Edits to an antibody Fv against a Bdellovibrio Hpt domain-containing protein

The binder covered a mostly helical surface of an Hpt domain-containing protein from Bdellovibrio sp., where basic side chains, a small hydrophobic patch and an acidic edge lay among polar residues. Nothing was measured: all structures were predicted, and each effect came from comparing the modelled interfaces.

Target sequence: MSEKIDIPLDARLKYVERRKQDLADCRTAISKLDFKCLERVGHQIKGNATTFGFDELSTIAIEMENQALKKDVEKLKTTLKKFETYLARLK

Starting design: VH: EVQLVESGGGLVQPGGSLRLSCAASGYSIDDDNLHWVRQAPGKGLEWVGMIIAQEDFTRFNPNFKDRFTISADTSKNTAYLQMNSLRAEDTAVYYCATVQGYGGRFDYWGQGTLVTVSS VL: DIQMTQSPSSLSASVGDRVTITCKSSQSLLYSGFKKNFLAWYQQKPGKAPKLLIYWADKLESGVPSRFSGSGSGTDFTLTISSLQPEDFATYYCQQTVTTSPTFGQGTKVEIK

Numbering runs sequentially along each chain, not by an antibody scheme. Binder residues are labelled heavy-chain or light-chain, and all others belong to the target. Each trial was made from, and compared with, the parent sequence, meaning the best design up to that point.

Trial 1 combined heavy-chain F57Q with light-chain G33S+V98L. Heavy-chain F57 had rested against I7 and F52, light-chain G33 had grazed D55, and light-chain V98 had lain against K4. The predicted effect was strongly negative. No reliable binding arrangement emerged, and the loss could not be assigned to one edit.

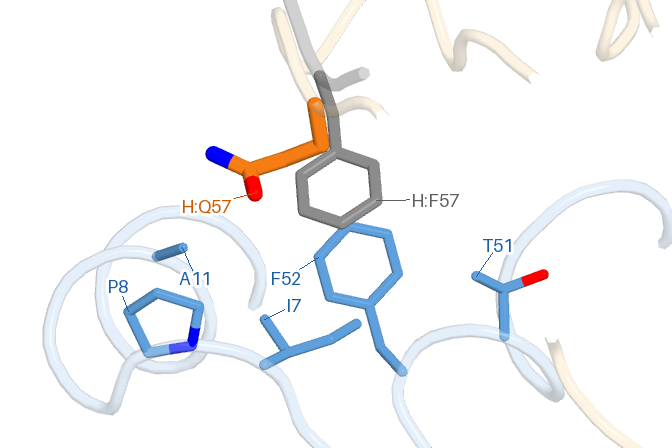
Heavy-chain F57Q near target I7, A11 and F52, with the old side chain gray, the new one orange and target residues blue. In every panel, a dashed line is a polar contact in that particular model; the text counts only contacts that most of the models share.

Trial 2 made light-chain T100N in CDR-L3, where the threonine had only brushed I7 and T51. A large positive effect was predicted, and the variant became the parent sequence. The asparagine lay against T51 and hydrogen-bonded to its backbone, probably because its amide reached further than the threonine hydroxyl.

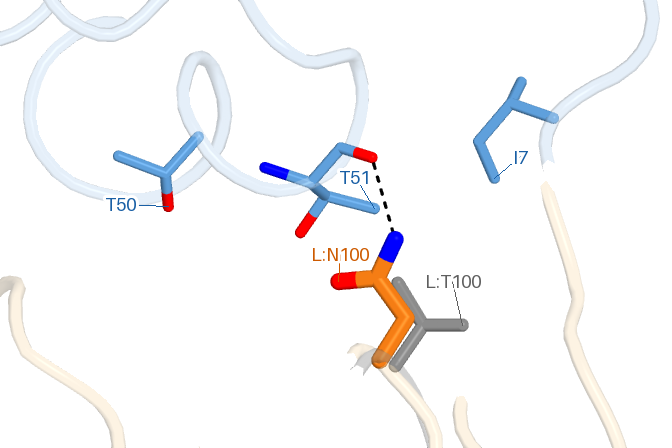
Light-chain T100N with target I7, T50 and T51.

Trial 3 tested light-chain F34M, replacing a CDR-L1 ring that sat against T50 and D55. The predicted effect was negative and large. Methionine made only a glancing contact with I62, and heavy-chain Q54 lost its hydrogen bonds to Q44 and N48. A flexible chain apparently could not replace the broad, flat ring.

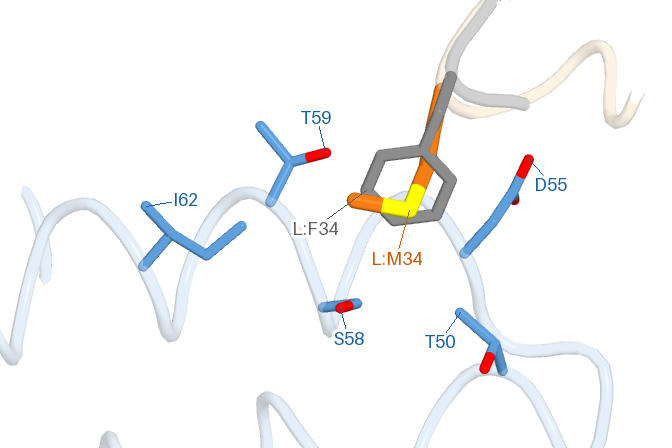
Light-chain F34M with target T50, D55 and I62.

Trial 4 joined heavy-chain D31L+Q100L to light-chain F34K. Heavy-chain D31 had formed a salt bridge with R40 and a hydrogen bond with Q44, heavy-chain Q100 had skimmed H43, and light-chain F34 had contacted T50 and D55. The set had a strongly negative predicted effect. The complex could not be modelled with confidence, leaving the separate contributions unknown.

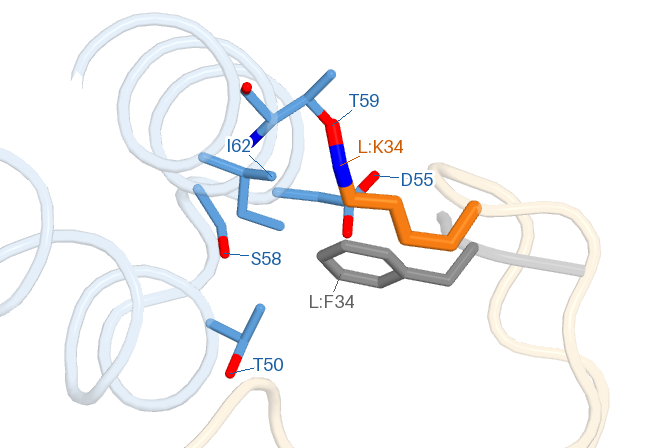
Light-chain F34K with target T50, D55 and S58.

In trial 5, heavy-chain I52L altered a CDR-H2 residue nestled against N48, T51 and F52. Its predicted effect was strongly negative. Leucine retained only N48, while heavy-chain N33 traded its hydrogen bond to the G47 backbone for one to T51, and heavy-chain R59 lost a salt bridge with D6. Since the two side chains are isomers, the position of the branch probably determined the fit.

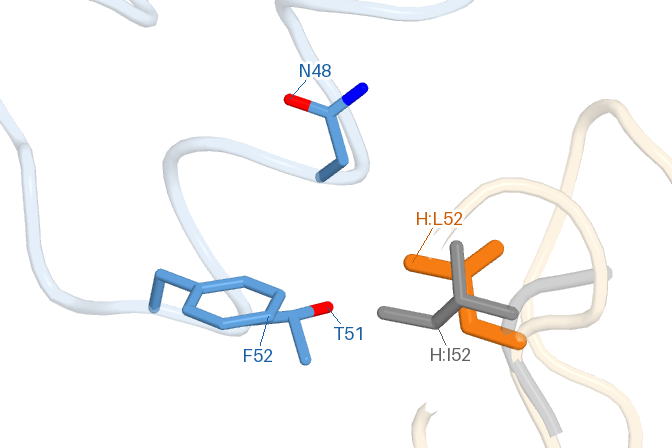
Heavy-chain I52L with target N48, T51 and F52.

Trial 6 made light-chain F34L, again replacing the ring beside T50 and D55. The prediction showed a large negative effect. Leucine merely grazed T59, and a new contact between light-chain Y31 and T50 did not compensate. Together with methionine, this suggested that hydrophobicity was insufficient without the ring's shape.

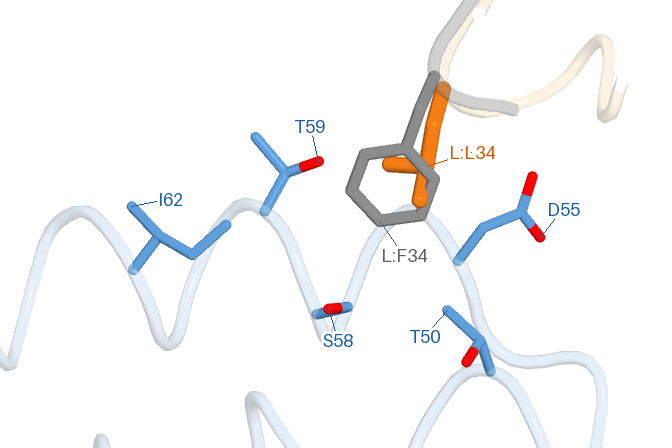
Light-chain F34L with target T50, D55 and T59.

Trial 7 introduced heavy-chain F57Y, where phenylalanine covered I7, A11 and F52. The predicted effect was negative. Tyrosine kept I7 and F52 and reached T51 but left A11, and heavy-chain I52 lost contact with F52. The added hydroxyl may have displaced the ring within this nonpolar patch.

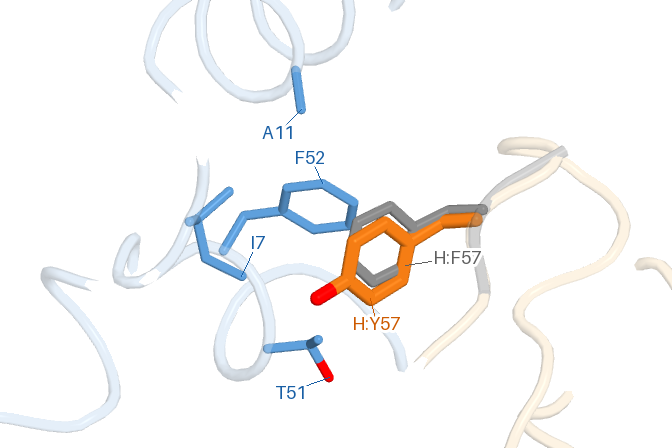
Heavy-chain F57Y with target I7, A11, T51 and F52.

Trial 8 comprised heavy-chain D32Y+R105E and light-chain L30Y. Heavy-chain D32 had hydrogen-bonded to H43, whereas the other two had no stable target contacts. Together they had a large negative predicted effect. Heavy-chain Y32 still bonded to H43, the other new residues stayed clear of the target, and heavy-chain Q54 no longer lay against Q44. These small shifts did not explain the size of the loss.

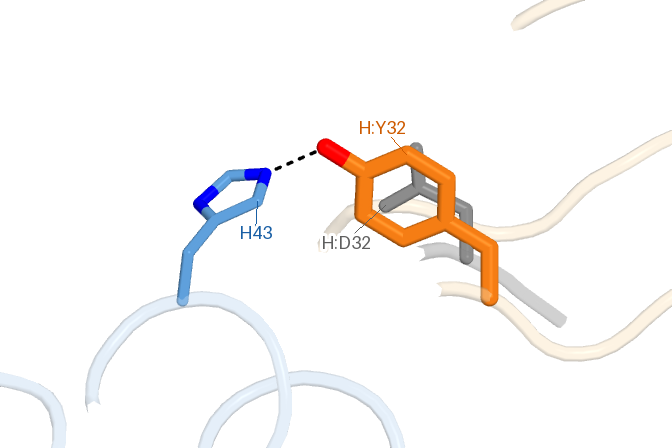
Heavy-chain D32Y with target H43.

Trial 9 combined heavy-chain N33Y+Q54Y with light-chain N100K. All had been hydrogen-bonding amides: heavy-chain N33 to the G47 backbone, heavy-chain Q54 to Q44 and N48, and light-chain N100 to the T51 backbone. The predicted effect was strongly negative, with no dependable model of the complex. Larger side chains may have crowded these close contacts, although no edit was isolated.

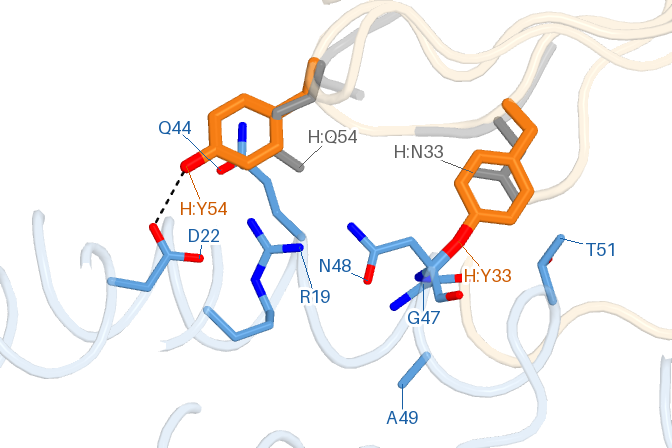
Heavy-chain Q54Y and N33Y with target Q44, G47, N48 and T51.

Trial 10 made heavy-chain D31N+E55D+R59G. The original residues had formed salt bridges with R40, with R18 and R19, and with D6, respectively. A strongly negative effect was predicted. Heavy-chain D55 preserved its bridges, but heavy-chain N31 held only Q44 and heavy-chain G59 made no lasting contact. The lost charge pairs were a plausible cause, though their shares could not be separated.

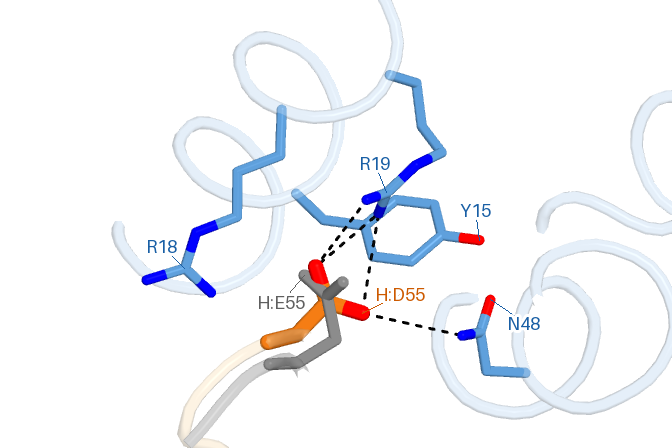
Heavy-chain E55D with target Y15, R18 and R19.

Trial 11 placed heavy-chain F57H at the patch formed by I7, A11 and F52. The effect was predicted to be negative. Histidine contacted F52 alone. As with tyrosine, a more polar ring seemed less suited to this surface than phenylalanine.

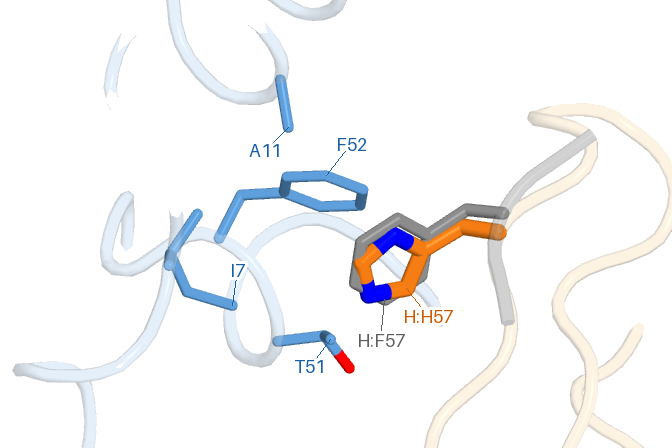
Heavy-chain F57H with target I7, A11 and F52.

Trial 12 tested heavy-chain D31F, replacing the CDR-H1 partner of R40 and Q44. This had a negative predicted effect. The ring lay against Q44 without engaging R40, heavy-chain D32 lost H43, and heavy-chain Q54 lost its hydrogen bond to Q44. New contacts around T50 and T51 apparently did not offset the disrupted polar network.

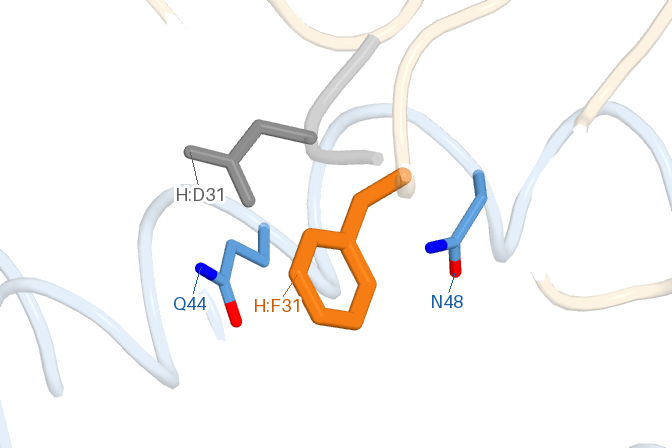
Heavy-chain D31F with target Q44 and N48, the old binder superimposed on the new pose.

Trial 13 made light-chain G33S alone, at the glycine that grazed D55. The predicted effect was positive, and the edit entered the parent sequence. Serine hydrogen-bonded to D55 and lay against it, while light-chain F34 gave up that contact. A small hydroxyl donor probably suited the carboxylate, and the result suggested that the loss in trial 1 involved the accompanying edits.

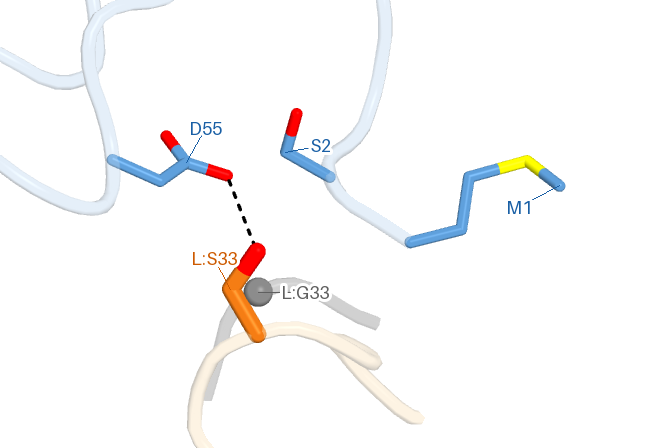
Light-chain G33S with target M1, S2 and D55.

Trial 14 examined heavy-chain D32H, where aspartate hydrogen-bonded to H43. The prediction gave a negative effect. The new histidine scarcely reached H43, heavy-chain D31 lost its bridge to R40, and heavy-chain Y102 left K46. The compact acid may have helped position its neighbours as well as pairing with H43.

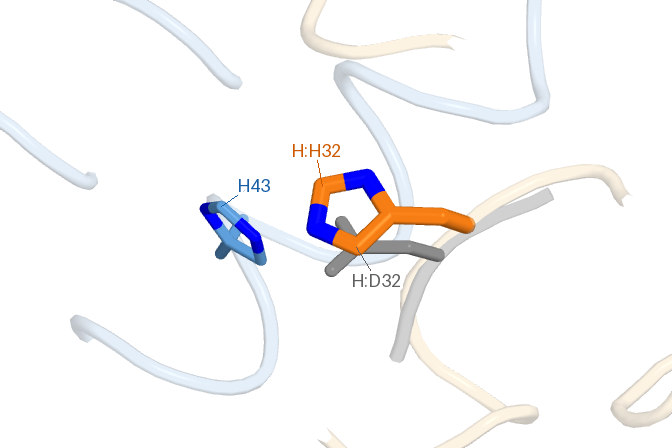
Heavy-chain D32H with target H43.

Trial 15 combined heavy-chain D32S+R59A+G101W. The aspartate had bonded to H43, the arginine by then only brushed D6 and I7, and the glycine had lain just within reach of K46 and G47. The predicted effect was large and negative. Tryptophan rested on K46, but serine and alanine made no stable contacts, and heavy-chain D31 again lost its R40 bridge. Weakened CDR-H1 contacts were one possible cause among several.

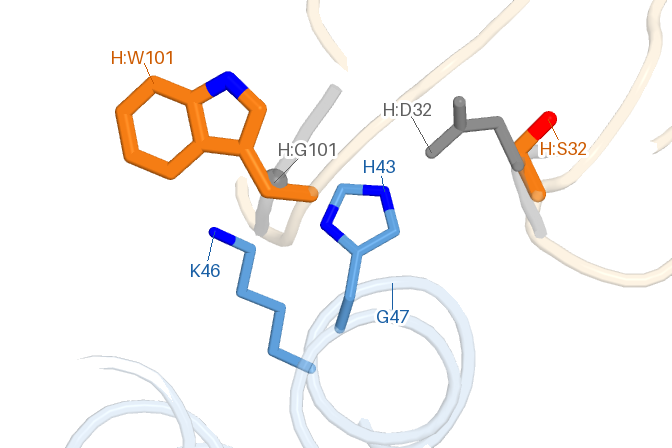
Heavy-chain G101W and D32S with target H43, K46 and G47.

Trial 16 made heavy-chain Q100V at a CDR-H3 position then lacking any persistent target contact. The predicted effect was neutral, and the parent sequence was retained. Valine only skimmed H43, consistent with a peripheral position.

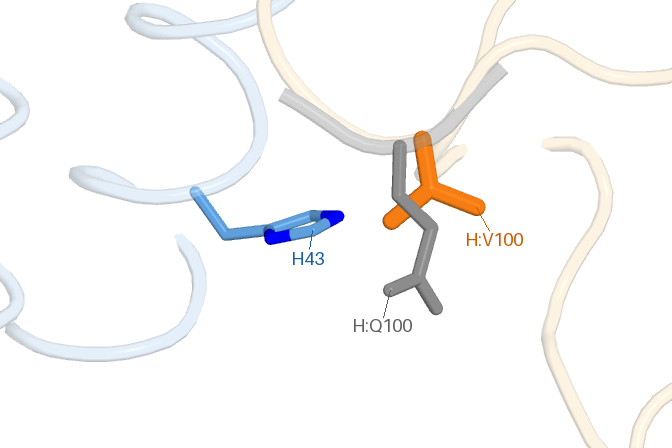
Heavy-chain Q100V with target H43.

Trial 17 joined heavy-chain D31Y+F57K to light-chain F34N. Heavy-chain D31 had engaged R40, H43 and Q44, heavy-chain F57 had covered I7, T51 and F52, and light-chain F34 had rested on T50. A large negative effect was predicted, and no trustworthy binding arrangement was found. Each position had already proved sensitive to single edits, so all could have contributed.

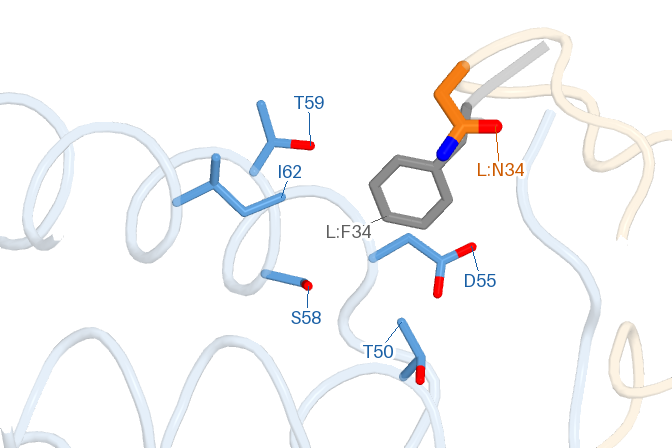
Light-chain F34N with target T50, D55 and S58, the variant superimposed on the earlier design's pose.

Trial 18 combined heavy-chain L34T+Q54T with light-chain L30Y. Heavy-chain Q54 had hydrogen-bonded to Q44 and N48, while neither leucine had stable target contacts. The predicted effect was positive, and all three edits were kept. Heavy-chain T54 only lightly touched R18, Q44 and N48, and the other new residues remained off the interface. The contacts did not explain the gain, and no single edit could be credited.

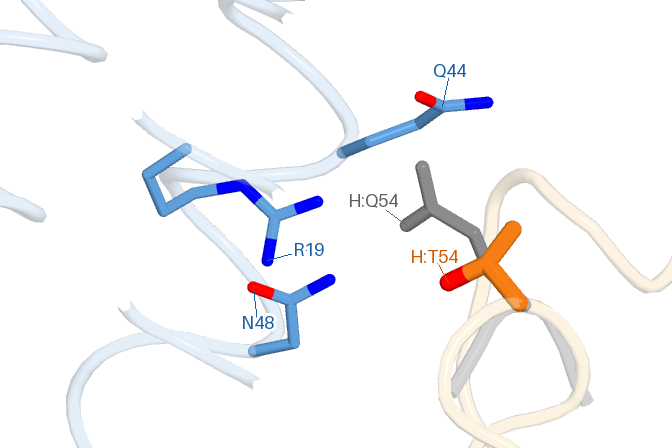
Heavy-chain Q54T with target R19, Q44 and N48.

The best design carried heavy-chain L34T+Q54T and light-chain L30Y+G33S+T100N. Its interface was modelled with confidence, and the combined predicted effect relative to the starting design was strongly positive.

Final design: VH: EVQLVESGGGLVQPGGSLRLSCAASGYSIDDDNTHWVRQAPGKGLEWVGMIIATEDFTRFNPNFKDRFTISADTSKNTAYLQMNSLRAEDTAVYYCATVQGYGGRFDYWGQGTLVTVSS VL: DIQMTQSPSSLSASVGDRVTITCKSSQSLYYSSFKKNFLAWYQQKPGKAPKLLIYWADKLESGVPSRFSGSGSGTDFTLTISSLQPEDFATYYCQQTVTNSPTFGQGTKVEIK

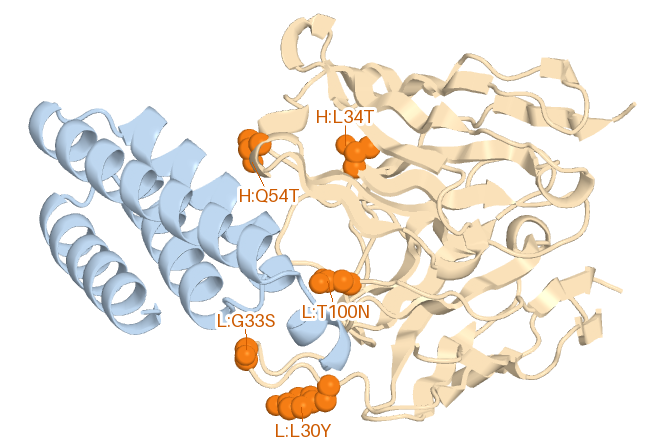
The whole final complex, with the target pale blue, the binder pale orange and side chains differing from the start as orange spheres.

Overall, the predictions favored acids facing the target's basic and polar residues: heavy-chain D31 at R40 and Q44, and heavy-chain D32 at H43. Heavy-chain E55 paired with R18 and R19, though it was never edited alone. The patch around I7, A11, T51 and F52 was best served by the beta-branched heavy-chain I52 and the nonpolar ring of heavy-chain F57, and T50 by the ring of light-chain F34. Small hydrogen-bonding groups gave the clearest predicted gains, with light-chain N100 at the T51 backbone and light-chain S33 beside light-chain Y31 at D55. Heavy-chain N33 at the G47 backbone and heavy-chain Y102 against K46 and I62 completed the interface.

The predictions argued against replacing the CDR-H1 acids with rings, making heavy-chain F57 more polar, exchanging light-chain F34 for a non-aromatic chain, or assuming that leucine could stand in for heavy-chain I52.